The target was a bacterial DUF86 domain-containing protein.

Target sequence: MSRSDAEVLEDIAAAITSIRSHLQHGPISVEIVMDAVAMRLLEIGEAVKALDAETTNTEPEIRWRAIAGMRDFLAHHYFATNPEVVQAVIDQDLQPLADAVERMRARLRGPEDGA

Starting minibinder sequence: SLEERFSKIATEFYTGLDDVDDETAETSQARMKELRDVVSASLENPEVSEEEIRAELDEMEAFKDEFLAIAAAQ

In silico complex, binder last:
């Protein structure tokens, strides 16, 4: 199913917000929190695959291939036995991605669109 | 642990994907998937010895190291 880059970016932004909300309920050492966060990360990885290269090329500092590949290494219960991988994504990658997504959304709306 | 080593190798591989061209990334991802699937199945199979899993991880790690060397040279 085809979605516009604007719709995809909105879904990524929502997933990031959801991750932060889940973390308000506890650390990823709590299984329910871990499961919720991992599901959102898988969704982000899939969503990134749907973005046009022209759009991702405007944010070359973001590791788009690594993010798209998150599904591969988060499958098969990796996160259940290796929470440090999920923690590293939360600590190091989440905010840079969120910032990039907001810049990309603004560019797609145009310069006169309000934030 | 073997699971921790497995996760570390897989995670380190993905750090180089944005440093190579599309063809190299696709080929390397396919090969890593093959190696990863072998280890994943072995970890879930109680009949596979720890020594056998370690050998599979050695091969996976060797490929990861080779790939990252290629990525660094790009």
């Amino acid at each position: 199913m085809s979605r516009s880059d604007a719709e995809v970016l909105e879904d990524i932004a929502a997933a990031i917000t959801s991750i932060r909300s889940h973390l308000q309920h506890g650390p990823i050492s709590v299984e329910i929190v871990m499961d919720a966060v991992a599901m959102r990360l898988l969704e982000i990885g899939e969503a990134v695959k749907a973005l046009d290269a022209e759009t991702t090329n405007t944010e070359p500092e973001i590791r788009w291939r690594a993010i798209a590949g998150m599904r591969d290494f988060l499958a098969h219960h990796y996160f259940a036995t290796n929470p440090e991988v999920v923690q590293a994504v939360i600590d190091q990658d989440l905010q840079p991605l969120a910032d990039a997504v907001e810049r990309m959304r603004a560019r797609l709306r145009g310069p006169e669109d309000g934030a | 642990s073997l699971e921790e080593r497995f996760s570390k190798i897989a995670t380190e591989f993905y750090t180089g994907l944005d440093d190579v061209d599309d063809e190299t990334a696709e080929t390397s991802q396919a090969r890593m998937k093959e190696l990863r699937d072998v280890v994943s199945a072995s970890l879930e199979n109680p009949e596979v010895s720890e020594e056998e899993i370690r050998a599979e991880l050695d091969e996976m790690e060797a490929f990861k190291d080779e790939f990252l060397a290629i990525a660094a040279a790009q």

All structures were model-generated, and the binding effects were predicted from them rather than measured.

The first design changed E to K at position 4, where the binder's glutamate only grazed target N82. The replacement left predicted affinity about the same and was not kept. The lysine brushed target N82 and E84, and binder R36 gained a salt bridge to target D72 without evident benefit.

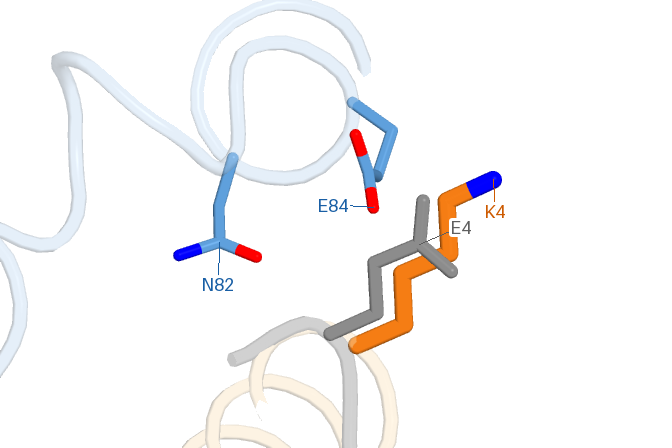
E to K at position 4, with the old side chain in gray, the new one in orange and target N82 and E84 in blue. Each close-up shows one of several predicted models, with close polar atoms joined by dashes; some don't hold up in repeat predictions, and the text doesn't count them.

R to I at position 36 replaced a helix 2 arginine in marginal contact with target D72 and Y78. It was predicted to favor binding and became the baseline. In a shifted pose, the isoleucine rested against target F73 and H77, binder F6 reached target F73 and A80, and binder T11 met target M70. A nonpolar side chain probably suited the target's rings better than a long, charged one.

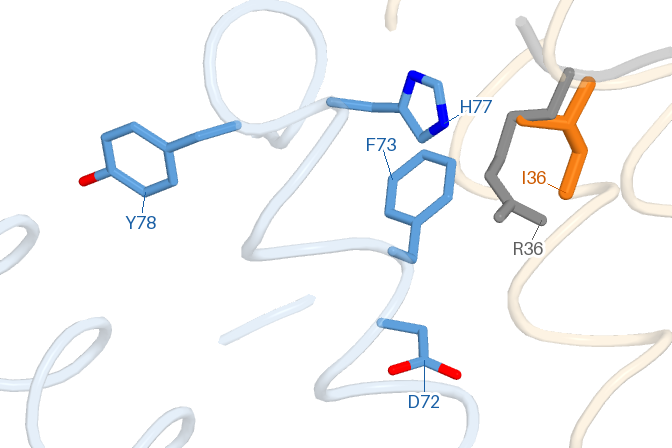
R to I at position 36, with target D72, F73, H77 and Y78.

I to L at position 36 reshaped the side chain lying against target F73 and H77. This raised predicted affinity and was carried forward. Leucine kept both partners, while binder S7 gained a hydrogen bond to the target N82 backbone and contact with target V85. Binder E4 also moved clear of the like-charged target E84. Leucine's different branching may have let helix 1 settle better.

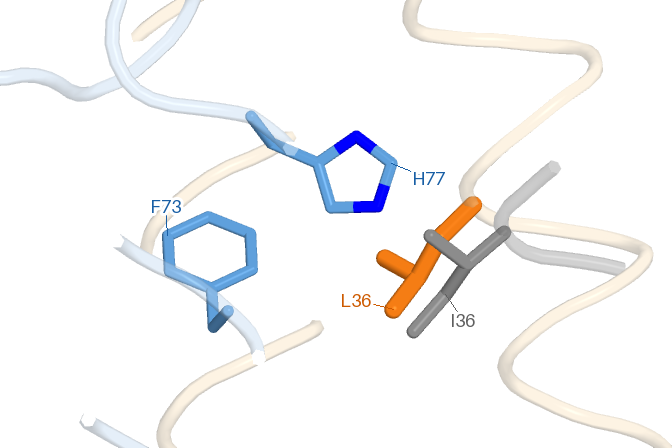
I to L at position 36, beside target F73 and H77.

V to I at position 20 enlarged a loop residue whose backbone hydrogen-bonded to target R65. Modelled affinity decreased, so valine stayed. The bond survived, but the extra carbon found no partner, and binder E4 lost contact with target N82. The local contacts did not explain the decline.

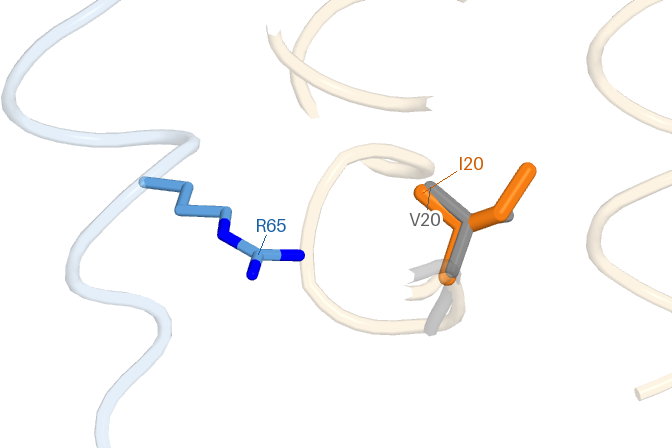
V to I at position 20, beside target R65.

L to V at position 17 shortened a helix 1 residue that lay against target R65 and bonded to it through the binder backbone. The prediction was strongly unfavorable, and leucine was retained. Valine kept those interactions and added target A66, yet binder E4, F6 and S7 lost packing against target N82, A80 and V85, respectively. Branching close to the backbone may have disturbed how the helix sat.

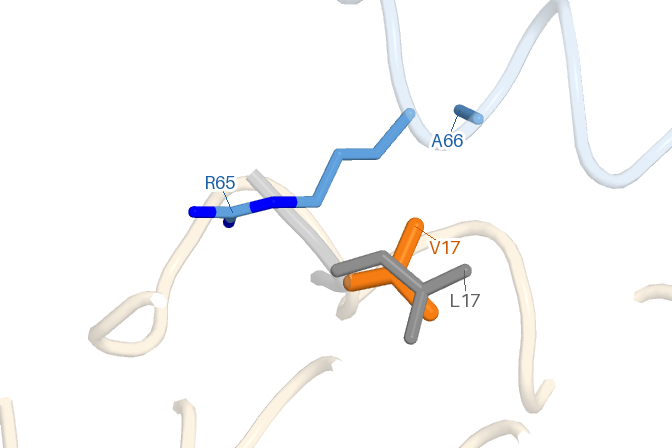
L to V at position 17, with target R65 and A66.

The next design combined E to D at position 3, D to M at position 37 and L to Y at position 43. Binder E3 had rested on target A80, while binder D37 and L43 skimmed target H77 and A80, respectively. Predicted affinity fell far below the baseline, and the set was dropped. The methionine met target H76 and the tyrosine target H77, but the aspartate scarcely reached the target. Binder F6 lost target A80, and binder S7 its bond to target N82. These losses may have outweighed the gains, though no single replacement could be blamed.

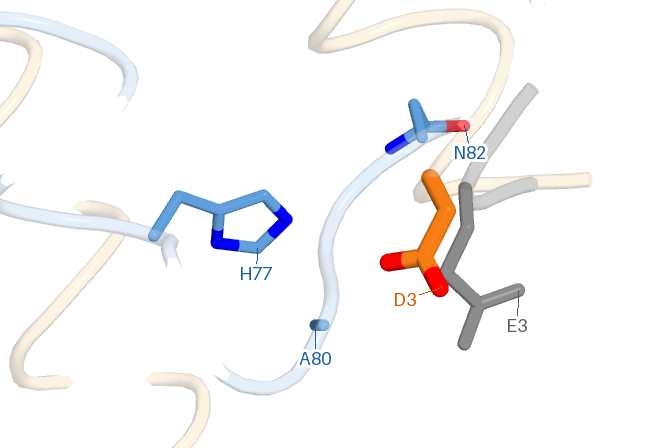
E to D at position 3, with target H77, A80 and N82.

L to V at position 36 trimmed the side chain spanning target F73 and H77. Computed affinity decreased sharply, so leucine remained. Valine reached only target F73, and binder F6, S7 and T11 all lost interactions. It was probably too short to span both rings as leucine and isoleucine had.

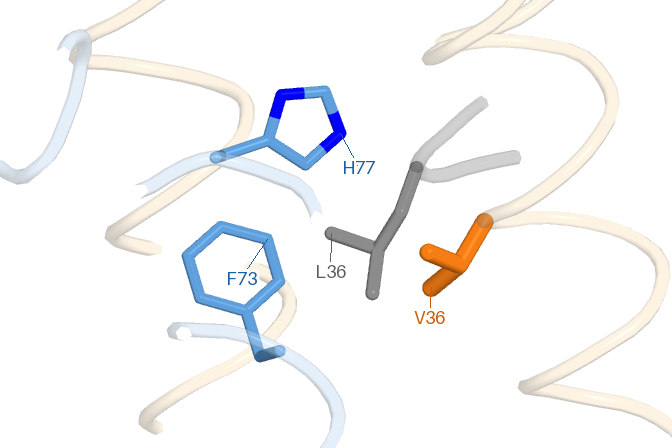
L to V at position 36, beside target F73 and H77.

F to T at position 6 replaced a ring nestled against target F73, H77 and A80. This was modelled as unfavorable for binding and was not adopted. Threonine made no lasting contact, and the pose moved. New hydrogen bonds from binder Q29 and S40 apparently could not offset the missing ring and the contacts lost by binder S7 and T11.

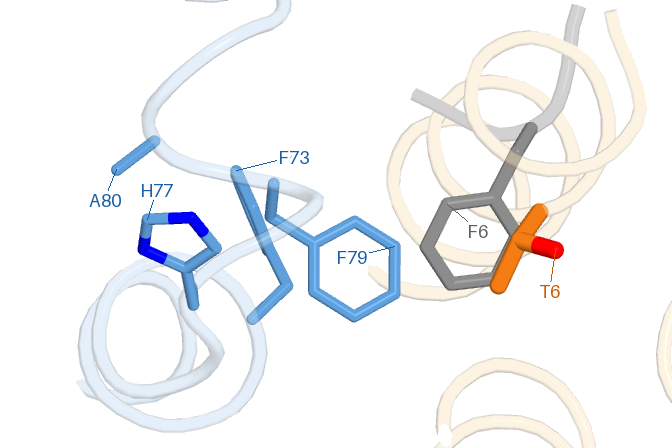
F to T at position 6, with target F73, H77, F79 and A80.

Another design joined E to K at position 4, T to F at position 11 and T to N at position 15. Binder E4 had touched target N82, binder T11 had lain against target M70, V85 and V89, and the binder T15 backbone had bonded to target R63. Together they raised predicted affinity greatly, and all entered the baseline. The lysine added a salt bridge to target E84, the phenylalanine extended its packing to target F73 and V86, and the asparagine kept the backbone bond. Fuller coverage of the hydrophobic patch was a plausible cause, since the lysine alone had been neutral in the starting design, but the phenylalanine was never tested separately.

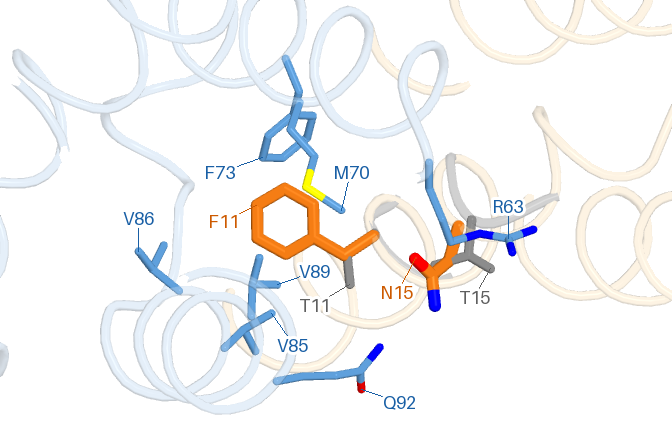
T to F at position 11 and T to N at position 15, with target R63, M70, F73, V85, V86 and V89.

N to V at position 15 altered a residue whose backbone bonded to target R63. Predicted affinity hardly changed, and asparagine stayed. Valine preserved the bond and added packing against that arginine. A main-chain interaction would account for this tolerance.

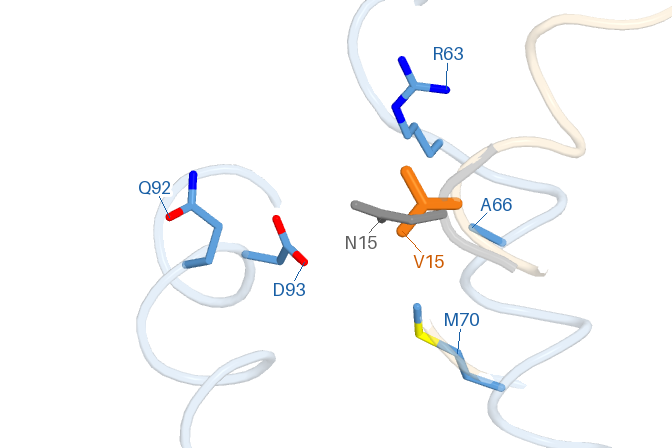
N to V at position 15, with target R63, A66, M70, Q92 and D93.

K to R at position 4 exchanged the residue touching target N82 and paired with target E84. It was neutral for predicted binding, so lysine remained. Arginine made the same contacts, suggesting that either positive side chain could serve.

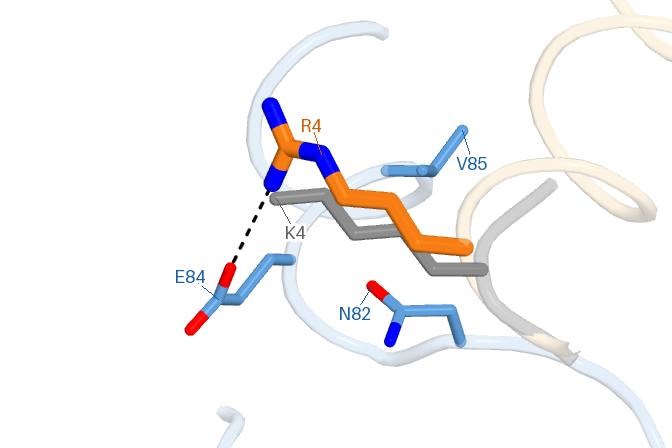
K to R at position 4, with target N82, E84 and V85.

E to Q at position 3, V to M at position 20 and S to F at position 40 came together. The glutamate had touched target A80, the valine backbone had bonded to target R65, and the serine had both contacted and hydrogen-bonded to target H77. The combination lowered predicted affinity and was set aside. Positions 3 and 20 kept their contacts. The phenylalanine lay against target H77 and A80 without serine's hydrogen bond, although binder D37 gained one to that histidine. Losing the small hydroxyl side chain may have mattered, but its effect was not isolated.

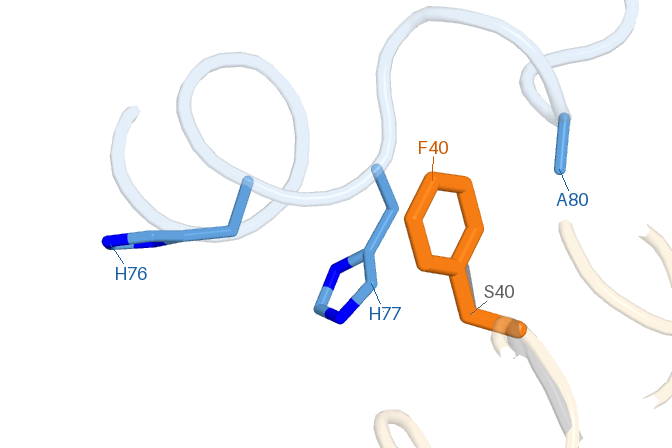
S to F at position 40, with target H76, H77 and A80.

L to G at position 43 removed a side chain that just brushed target A80. Modelled affinity was essentially unaltered, and leucine was kept. Glycine had no stable partner, and in a shifted pose binder F6 traded target F73, H77 and A80 for target H76 and F79. The gains and losses may have balanced.

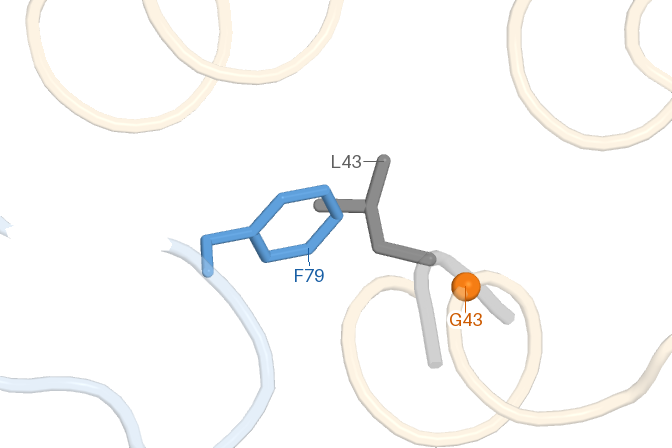
L to G at position 43, with target F79 and the old binder laid onto the new pose.

The following design made Y to F at position 14, L to D at position 36 and E to D at position 44. The tyrosine had covered target G69 and F73, the leucine had spanned target F73 and H77, and the glutamate had grazed target F79. The set was predicted to be highly unfavorable and was discarded. Binder F14 kept the tyrosine's partners, binder D36 hydrogen-bonded to target H77 but left target F73, and binder D44 made no consistent contact. Binder K4 also lost its salt bridge. Charge at a hydrophobic contact was a likely cause, though not separable from the other replacements.

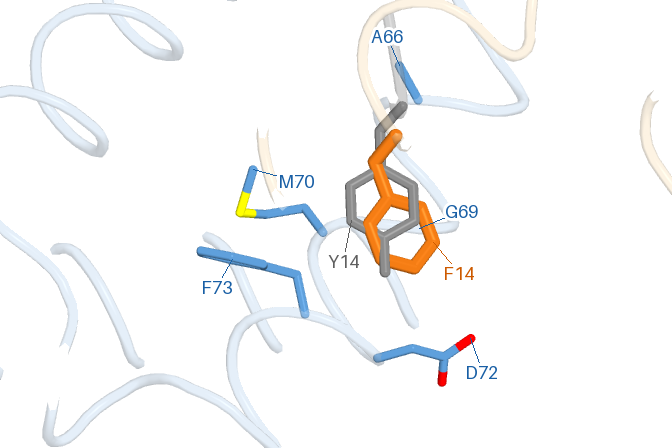
Y to F at position 14, with target A66, G69, M70, D72 and F73.

S to N at position 7 was combined with N to Q at position 15 and L to M at position 36. The serine had bonded to the target backbone at A80 and N82 and touched target V85, the asparagine backbone had bonded to target R63, and the leucine had met target F73 and H77. Computed affinity dropped steeply, leaving the baseline in place. Binder Q15 kept its bond, but binder N7 merely rested on target N82, and binder M36 reached only target F73. New polar contacts with target D72 did not compensate. Poorer fit at position 7, position 36 or both could have been responsible.

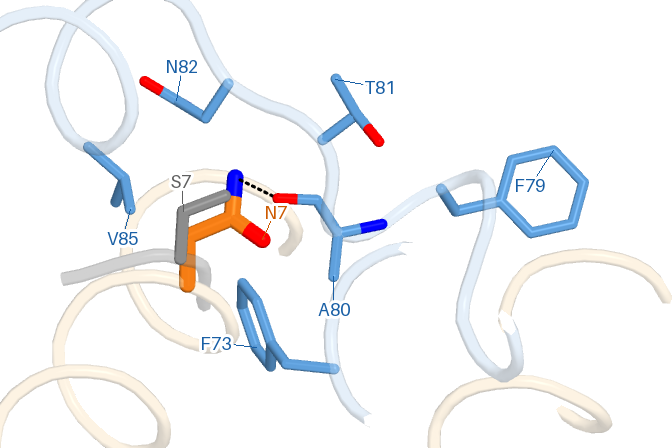
S to N at position 7, with target A80, T81, N82 and V85.

D to Q at position 22 removed a charge paired with target R65. Predicted affinity was about the same, and aspartate stayed. Glutamine hydrogen-bonded to the same arginine, which apparently served as well as the salt bridge.

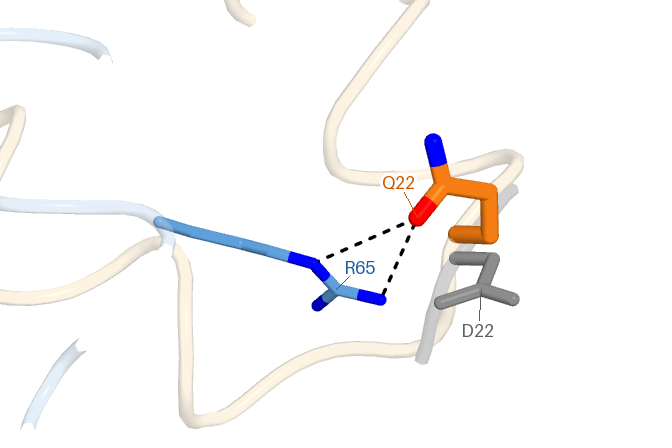
D to Q at position 22, beside target R65.

Y to V at position 14 replaced the ring lying over target G69 and F73. It was very unfavorable for modelled binding and was not kept. Valine touched both residues and target A66, but the pose shifted, binder F6 lost target F73 and A80, and binder S7 lost its bond to the target N82 backbone. A broad ring over the target's glycine probably helped hold helix 1 in position.

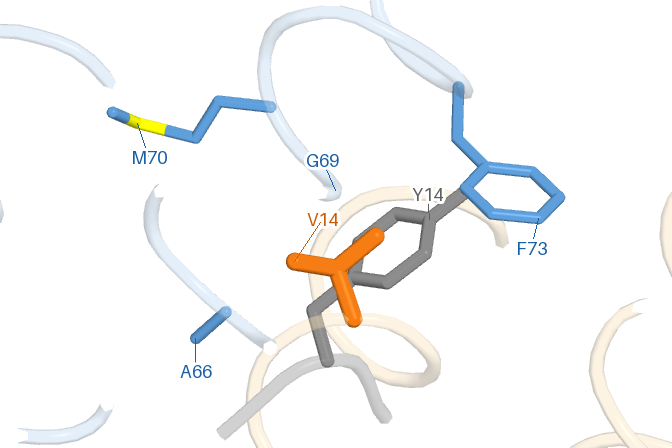
Y to V at position 14, with target A66, G69, M70 and F73.

The best design carried E to K at position 4, T to F at position 11, T to N at position 15 and R to L at position 36. Its predicted binding was far better than the start's, and its interface was modelled with confidence.

Final sequence: SLEKRFSKIAFEFYNGLDDVDDETAETSQARMKELLDVVSASLENPEVSEEEIRAELDEMEAFKDEFLAIAAAQ

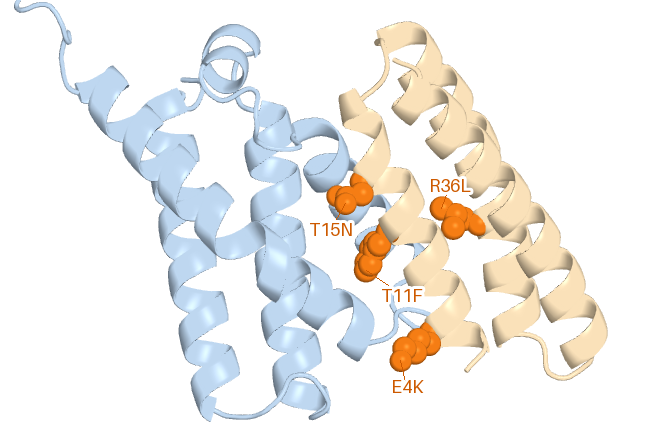
The whole final complex, with the target in pale blue, the binder in pale orange and side chains that differ from the start as orange spheres.

Overall, the predictions favored hydrophobic coverage around target F73. That meant aromatic rings at binder positions 6 and 14, probably another at position 11, and leucine at position 36 reaching across to target H77. The best model also kept small hydrogen-bonding serines at binder positions 7 and 40, though neither was varied alone. Binder D18 bonded to the target backbone from W64 to A66 and binder D19 paired with target R63, but both went untested. Binder positions 4, 15, 22 and 43 tolerated the single replacements tried. The predictions argued against valine at binder positions 14, 17 and 36, threonine at position 6 and, more tentatively, charge at position 36 or extra bulk at position 20.